# Binding a Phenylalanine Pair in a Charged Neighborhood: A Nanobody Worked Example

The target is the N-terminal domain-containing protein NifU, of the NIF system for FeS cluster assembly, from Legionella. The binder is a nanobody. Every structure and every outcome described here is a model's prediction, not a laboratory measurement.

Target sequence: MIYNELVERCFFKPCHAGILDCSEPYTVHARAGYPGRSGHFDLYLQSDSGLIKKARFKAFGNPYLIAGLELLCEQVENSSLDGHPHFEHRELARRLDLPKNQQQLVFLIETGYLSAINHMKEKLGV

Starting nanobody sequence: QVQLQESGGGLVQPGGSLRLSCAASGTISEDSAMGWYRQAPGKERELVASIRNFGELYYAESVEGRFTISRDNVKNTLYLQMNSLKPEDTAMYYCRDYDRGSWGQGTQVTVSS

Backbone model:
């Protein structure tokens, strides 16, 4: 299967792959998915002064999952926490050019995203 | 443009092993994103295995546990060790250097009784 240029860039050269130290202030973690199925991942967010300053992920899955998480992290990094949750699953599926049998990946990504945003808002009392 | 040359293909029985090599004409760094693709007759080319930036590995589900990708930055060579080969692995195998946009010409692997 040949992936589009966006998926290939995000898959081969992700800028947001990694983890954050959750002992640092305003740093949260969420996990989504199951090992041995459509994939699983960890998502980390760190905020400062109402902004999401860092977003990182560690994923075990196909190129679509990894690219989707890279794009998510690109979008949320340096954005205002007040603007979340906001998740355009149809737009993400379109950008990745997801085949029919991969459409579930955007919902998996959304699950982790919503969990991480909720953890952040609870930590901040908002 | 970097030139990539695959070798090591051939005819092998089911359950057998082959090691593919992909020699690059230029230097491969730790940051180089490279991979192996394959194309069976009448099918689309598919990603089989890759080494991404930071050295992270990827394997397609169909080859997980049977194939191992590696590289030797001194020899500027990417490898694919293929074990427990199945007839479904029969394909032309291509090396790709993502950073340079380069493809090799391919090496044929045929798994047949």
């Amino acid at each position: 299967m040949i992936y589009n240029e966006l998926v290939e860039r995000c898959f081969f050269k992700p800028c947001h792959a990694g983890i954050l130290d959750c002992s640092e202030p305003y740093t949260v973690h969420a996990r989504a998915g199951y090992p041995g199925r459509s994939g699983h991942f960890d998502l980390y967010l760190q905020s400062d002064s109402g902004l999401i300053k860092k977003a990182r992920f560690k994923a075990f899955g196909n190129p679509y999952l990894i690219a989707g998480l890279e794009l998510l992290c690109e979008q949320v990094e340096n954005s205002s926490l007040d603007g979340h949750p906001h998740f355009e699953h149809r737009e993400l599926a379109r950008r990745l050019d997801l085949p029919k049998n991969q459409q579930q990946l955007v919902f998996l990504i959304e699950t982790g995203y919503l969990s991480a945003i909720n953890h952040m808002k609870e930590k901040l009392g908002v | 443009q970097v030139q990539l040359q695959e070798s090591g293909g051939g005819l092998v029985q089911p359950g057998g092993s082959l090691r593919l090599s992909c020699a690059a004409s230029g230097t491969i760094s730790e940051d180089s994103a490279m991979g192996w693709y394959r194309q069976a007759p009448g099918k689309e080319r598919e990603l089989v295995a890759s080494i991404r930036n930071f050295g992270e590995l990827y394997y397609a589900e169909s080859v997980e546990g049977r194939f191992t990708i590696s590289r030797d930055n001194v020899k500027n060579t990417l490898y694919l060790q293929m074990n427990s080969l199945k007839p479904e692995d029969t394909a032309m195998y291509y090396c790709r250097d993502y950073d340079r946009g380069s493809w090799g010409q391919g090496t044929q692997v045929t798994v047949s009784s």

Residues are numbered sequentially along each chain shown, not by an antibody scheme.

The site poses a mixed chemical problem. Target Phe11 and Phe12 offer greasy, aromatic surface, but charged Glu8, Arg9 and Lys13 sit close by, and the loop at Lys13 and Pro14 exposes backbone polar groups. A binder must cover the rings without leaving charges and hydrogen-bonding groups unsatisfied. The starting nanobody meets the site with all three CDR loops and a few framework residues.

## Round 1: Arg96 to Val

Arg96, in CDR3, forms a salt bridge with target Glu8. The substitution puts a short, uncharged side chain in its place. In the prediction, the variant behaves as a badly compromised binder, so the starting nanobody remains the best design so far. The model settles on no trustworthy placement, leaving no new contacts to read. A likely reason is that valine cannot answer the charge of Glu8.

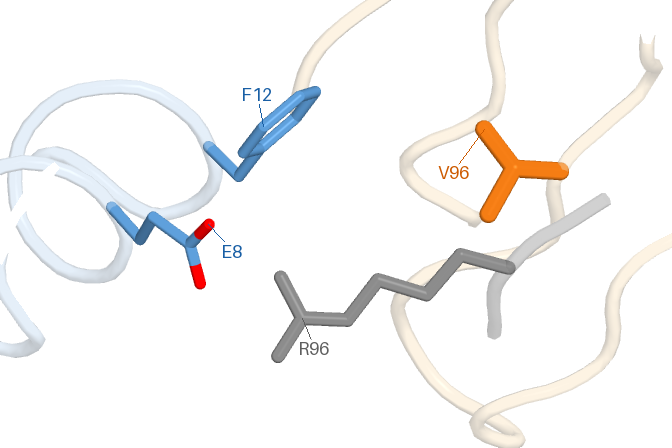
Arg96 to Val beside target residues Glu8 and Phe12, with the old side chain in gray, the new one in orange and the target in blue. Here and below, any dashes link polar atoms that lie close in one sampled model; the discussion ignores those that don't recur across predictions.

## Round 2: Asp31 to Ile

Asp31, in CDR1, reaches target Lys13 through a hydrogen bond from its own backbone, not its side chain. The substitution swaps an acidic side chain for a greasy one. In this model, it appears to leave the binder much worse at binding the target, and it is not kept. No reliable pose emerges. Perhaps a greasy side chain is poorly suited to a place beside a charged lysine.

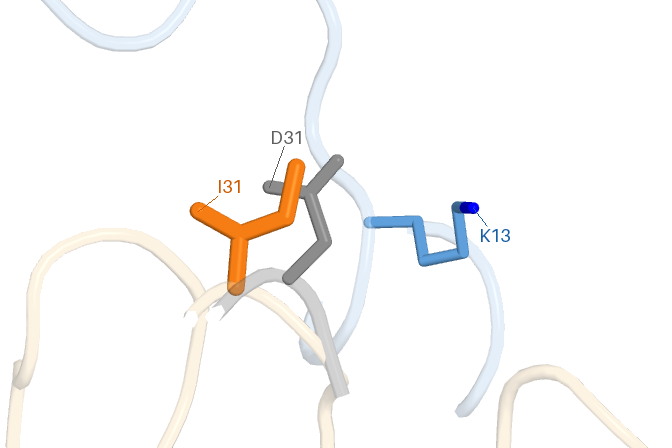
Asp31 to Ile beside target residue Lys13.

## Round 3: Tyr58 to Met

Tyr58, in CDR2, lies against target Phe11, Asn62 and Pro63. Methionine is also sizable and largely greasy, but it has no ring. When binding is evaluated computationally for this substitution, the change hurts it severely, and Tyr58 stays. The predicted pose is too uncertain to supply contacts. The loss of the aromatic ring is a plausible cause.

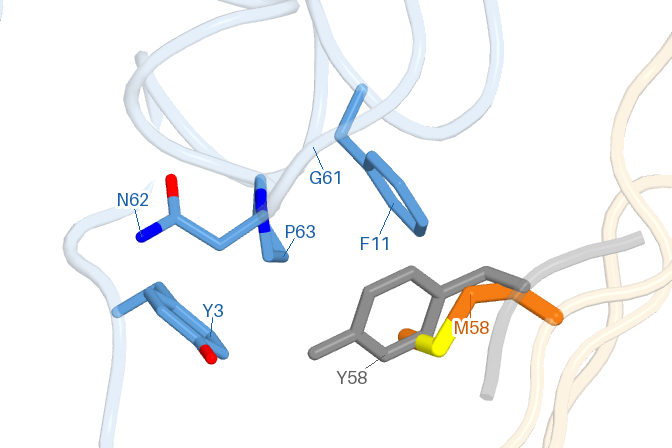
Tyr58 to Met beside target residues Tyr3, Phe11, Gly61, Asn62 and Pro63.

## Round 4: Asn53 to Ser

Asn53, in CDR2, shares a backbone-to-backbone hydrogen bond with target Phe12, touches Lys13, and uses its side chain to hydrogen-bond the backbone of Pro14. Serine is smaller but still polar. For this substitution, the model expects binding to rise, and the variant becomes the best design so far. Ser53 keeps the backbone pairing and the Lys13 contact, while its side chain now hydrogen-bonds the backbone of Phe12 instead of Pro14. The compact hydroxyl group may simply suit this spot better.

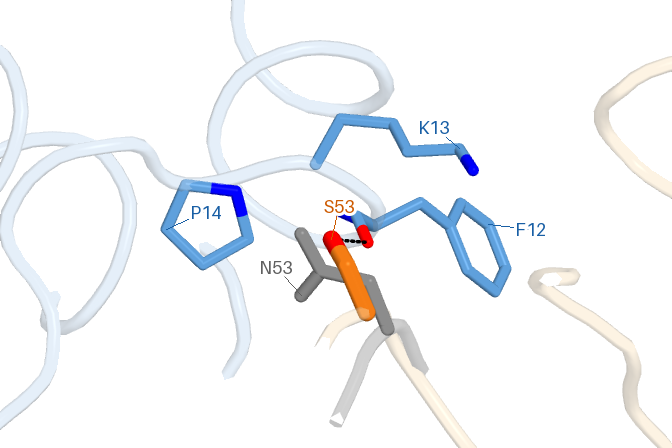
Asn53 to Ser beside target residues Phe12, Lys13 and Pro14.

## Round 5: Ala33 to Leu

Ala33, in CDR1, rests on target Phe12. Leucine offers more greasy surface, but also more bulk. With this substitution, the binder is expected to bind far less tightly, so Ala33 is retained. The model gives no dependable pose. Leucine may be too large for the space beside Phe12.

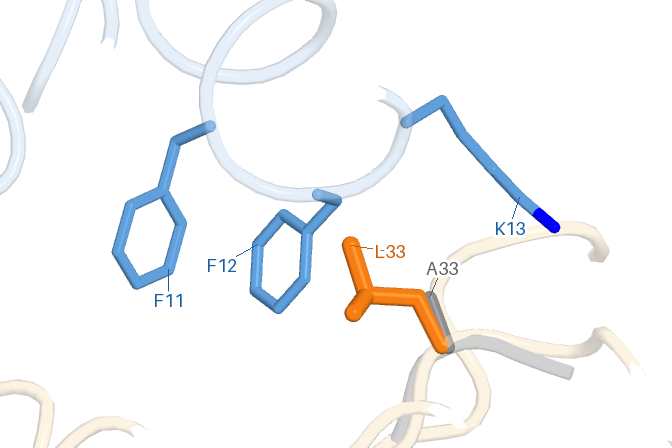
Ala33 to Leu, laid onto the earlier design's pose, beside target residues Phe11, Phe12 and Lys13.

## Round 6: Ser53 to Val

Ser53 now holds the backbone of Phe12 through both its own backbone and its side chain, and it touches Lys13. Valine is similar in size but cannot hydrogen-bond through its side chain. Computed for this substitution: weaker binding to the target. Ser53 stays. Val53 keeps the backbone pairing and the Lys13 contact but loses the side-chain hydrogen bond, the likeliest reason for the decline. Elsewhere, binder Leu47 gains target Tyr3 and Tyr98 gains Arg9, while Asp31 loses its backbone bond to Lys13.

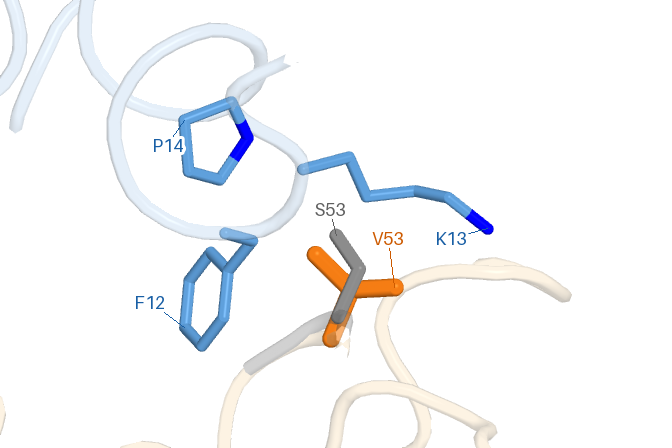
Ser53 to Val beside target residues Phe12, Lys13 and Pro14.

## Round 7: Tyr98 to Val

Tyr98, in CDR3, spans target Glu8, Phe12 and Lys13. The substitution replaces its large aromatic side chain with a small greasy one. The variant behaves, in the model, as a compromised binder and is set aside. Val98 still meets Glu8 and Phe12 but not Lys13, probably because it is smaller. Binder Leu47 gains Tyr3 and Phe12, and Trp103 gains Ile2, yet Asp31 loses its bond to Lys13. The added greasy contacts evidently do not compensate in the prediction.

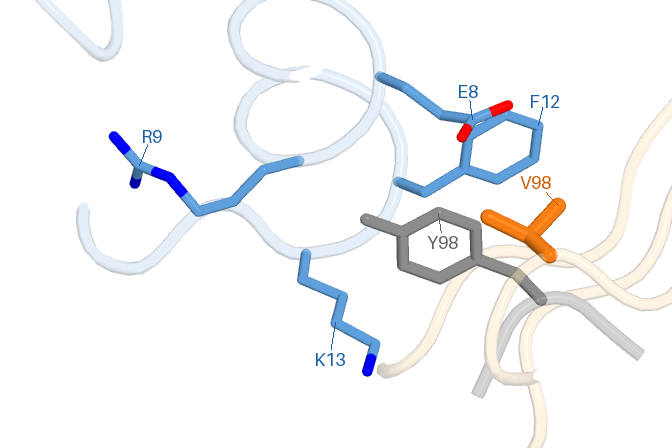
Tyr98 to Val beside target residues Glu8, Arg9, Phe12 and Lys13.

## Round 8: Arg52 to Met

Arg52, in CDR2, lies along target Phe11 and Phe12, and its side chain hydrogen-bonds the backbone of Phe11. Methionine is long and flexible too, but uncharged. In this model, the substitution appears to leave the binder much worse at binding the target, and Arg52 remains. With no credible pose, the contacts cannot show why.

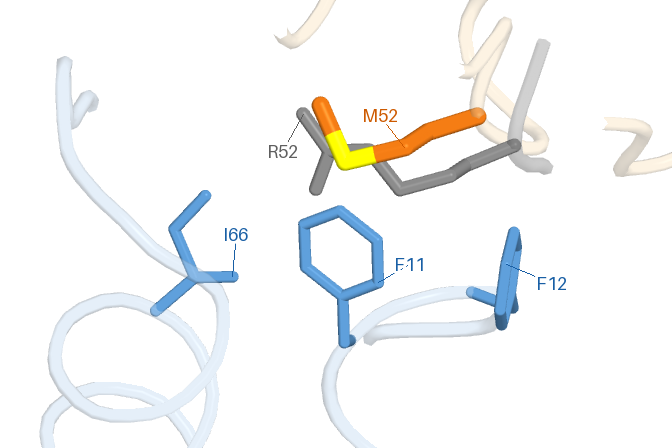
Arg52 to Met beside target residues Phe11, Phe12 and Ile66.

## Round 9: Tyr58 to Val

Tyr58 comes up again, now touching target Phe11 and Pro63. Valine is greasy but much smaller, and has no ring. Evaluated in the model, this substitution hurts binding badly, and the tyrosine is kept. Val58 holds on to Phe11 but loses Pro63. Binder Ser50 gains Phe11 and Glu61 gains target Gly36, while Asp31 again loses its Lys13 bond. As with methionine, the missing aromatic ring is a reasonable suspect.

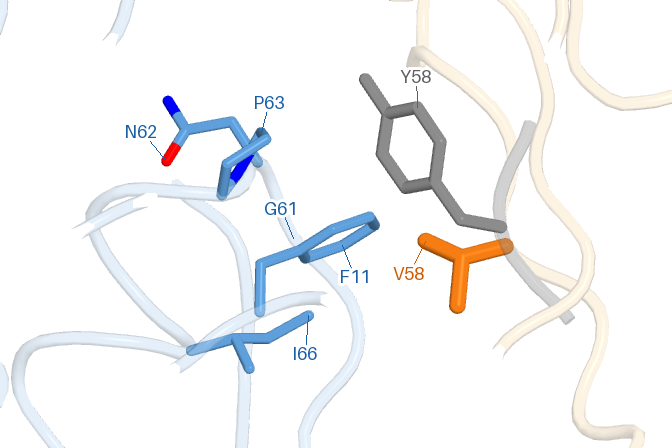
Tyr58 to Val beside target residues Phe11, Gly61, Asn62, Pro63 and Ile66.

## Round 10: Ser50 to His

Ser50, in CDR2, sits against target Phe12. Histidine brings a much larger ring. For this substitution, the model expects binding to fall sharply, so Ser50 stays. His50 still touches Phe12, but neighboring Ala33 no longer does. The extra bulk may push that part of the interface apart.

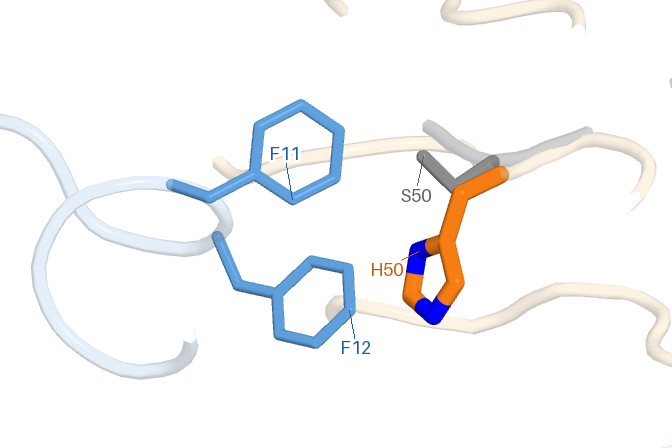
Ser50 to His beside target residues Phe11 and Phe12.

## Round 11: Ala33 to Pro

Ala33 rests on target Phe12, as before. Proline adds modest bulk and a stiffer backbone. With this substitution, the binder is expected to bind about as tightly as before, and the best design so far is left unchanged. Pro33 touches both Phe12 and Lys13, but Asp31 loses its backbone hydrogen bond to Lys13. The gain and the loss may roughly cancel.

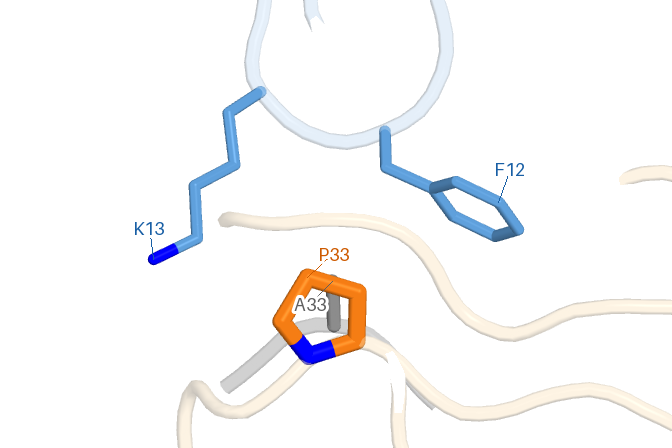
Ala33 to Pro beside target residues Phe12 and Lys13.

## Round 12: Tyr98 to Asp

Tyr98 still touches target Glu8, Phe12 and Lys13. Aspartate is small and negatively charged. Computed for this substitution: much weaker binding to the target. Tyr98 is kept. No firm pose results. One probable problem is repulsion between the new negative charge and Glu8.

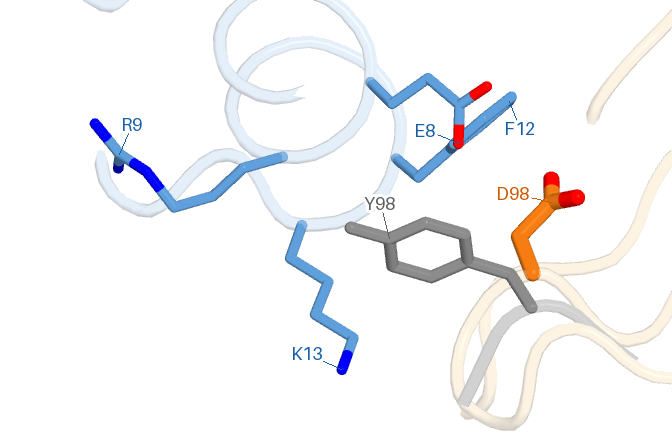
Tyr98 to Asp beside target residues Glu8, Arg9, Phe12 and Lys13.

## Round 13: Arg52 to Asn

Arg52 retains its contacts with target Phe11 and Phe12 and its side-chain hydrogen bond to the backbone of Phe11. Asparagine is shorter and neutral, but polar. The variant behaves as an improved binder in the prediction and becomes the best design so far. Asn52 touches only Phe12, so the visible contacts shrink and do not explain the gain.

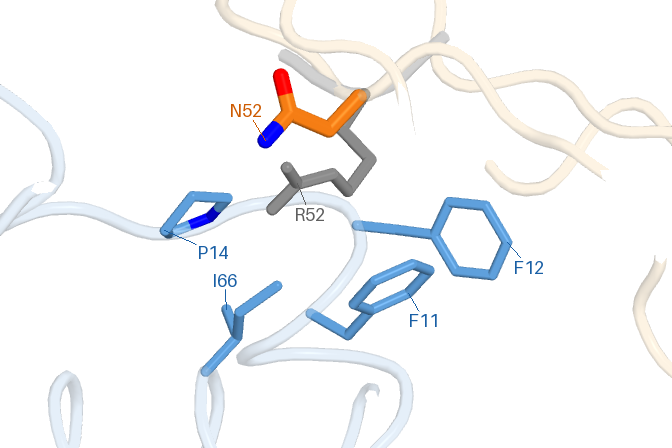
Arg52 to Asn beside target residues Phe11, Phe12, Pro14 and Ile66.

## Round 14: Asn52 to Thr

Asn52 touches target Phe12. Threonine is likewise small and polar, but carries a hydroxyl and a methyl group instead of an amide. In this model, the substitution appears to leave the binder much worse at binding the target, and Asn52 stays. The pose is unreliable, and neither size nor polarity offers an obvious explanation.

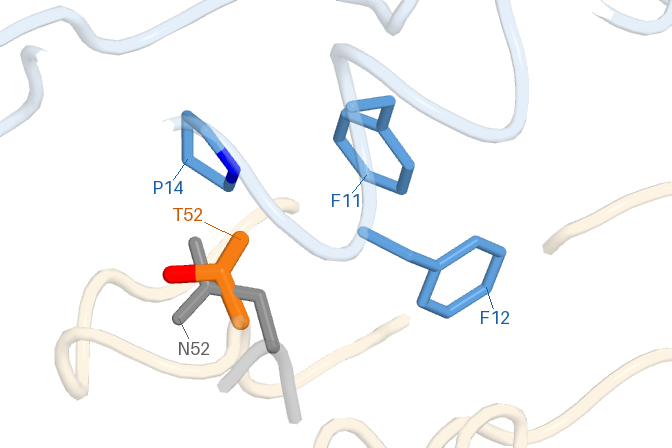
Asn52 to Thr beside target residues Phe11, Phe12 and Pro14.

## Round 15: Phe54 to Asn

Phe54, in CDR2, rests on target Ala17. The substitution trades a large aromatic side chain for a smaller polar one. In the computed evaluation it helps binding, and the variant becomes the best design so far. The side chain of Asn54 hydrogen-bonds the backbone of Pro14, while binder Asp99 loses a packing contact with Lys13. The new polar link probably outweighs the greasy contact given up.

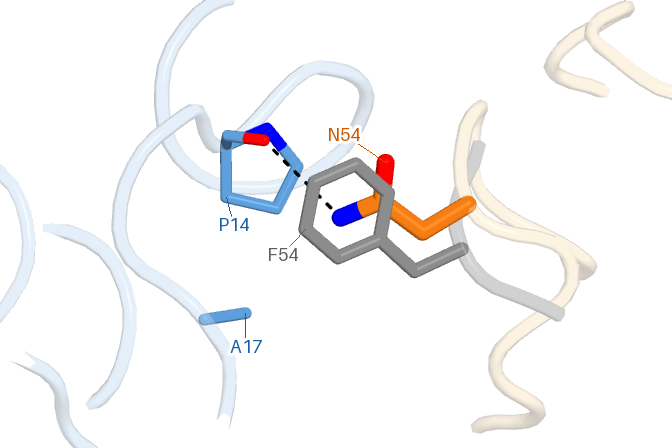
Phe54 to Asn beside target residues Pro14 and Ala17.

## Round 16: Asp31 to Asn

Asp31 now makes only marginal contact with target Lys13. Asparagine is close in size and polar, but has no charge. For this substitution, the model expects binding to hold at about the same level, and Asp31 is left in place. Asn31 meets Lys13 just as lightly, which fits the small effect.

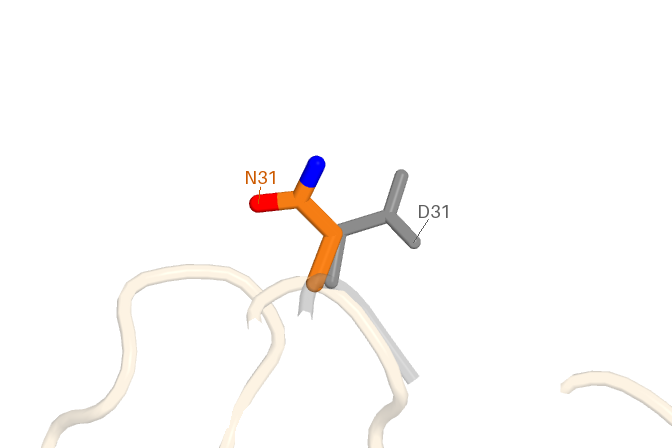
Asp31 to Asn, with no target residue close enough to be drawn.

## Round 17: Tyr98 to Pro

Tyr98 touches target Glu8, Phe12 and Lys13, and its side chain hydrogen-bonds the backbone of Arg9. Proline is compact and has no side-chain group for such a bond. With this substitution, the binder is expected to bind less tightly, so Tyr98 remains. Pro98 keeps Glu8 and Phe12 but loses Lys13 and the Arg9 bond, a likely cause of the drop.

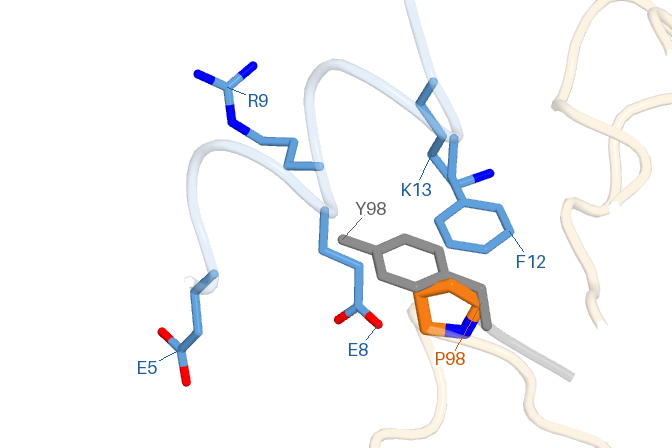
Tyr98 to Pro beside target residues Glu5, Glu8, Arg9, Phe12 and Lys13.

## The Final Design

The overall best design carries three substitutions: Arg52 to Asn, Asn53 to Ser and Phe54 to Asn. All three are neighbors in CDR2, and together they give much stronger predicted binding than the starting nanobody.

Final nanobody sequence: QVQLQESGGGLVQPGGSLRLSCAASGTISEDSAMGWYRQAPGKERELVASINSNGELYYAESVEGRFTISRDNVKNTLYLQMNSLKPEDTAMYYCRDYDRGSWGQGTQVTVSS

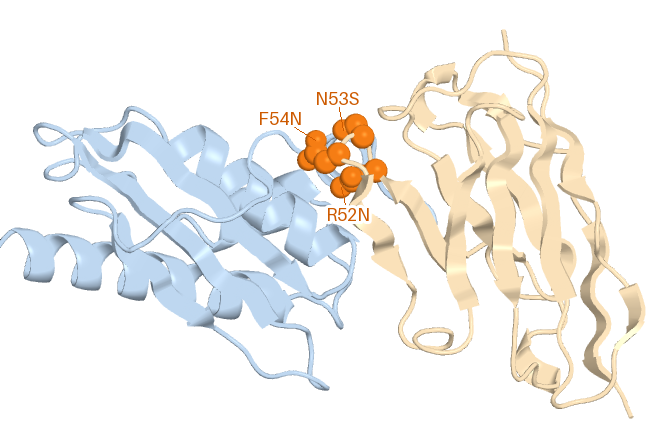
The whole final complex, with the target in pale blue, the binder in pale orange and the side chains that differ from the start as orange spheres.

## What This Target Wants from a Binder

The predictions favor close, compact cover over target Phe11 and Phe12, framed by polar and charged contacts. Binder position 58 favors tyrosine: neither methionine nor valine replaces it. Positions 33 and 50, beside Phe12, favor small residues. Alanine and proline fare alike at 33, while leucine there and histidine at 50 are heavily penalized.

In CDR2, position 53 favors a small side chain that can hydrogen-bond the backbone of Phe12, and position 54 favors asparagine, which reaches the backbone of Pro14. Position 52 favors asparagine over arginine, methionine and threonine, though the contacts do not say why.

In CDR3, position 98 favors tyrosine, which reaches Lys13 as well as Glu8 and Phe12. Smaller replacements weaken predicted binding, and acidic aspartate does so severely. Position 96 favors arginine opposite Glu8, although only valine is tried against it. Position 31 accepts aspartate or asparagine but not isoleucine. Arg45, Leu47 and Asp99 also contact the target in the final model, but their own side chains are never varied, so their importance remains untested.

What to avoid, then, is bulk beside Phe12, negative charge near Glu8, and greasy replacements where a polar side chain serves the loop at Lys13 and Pro14.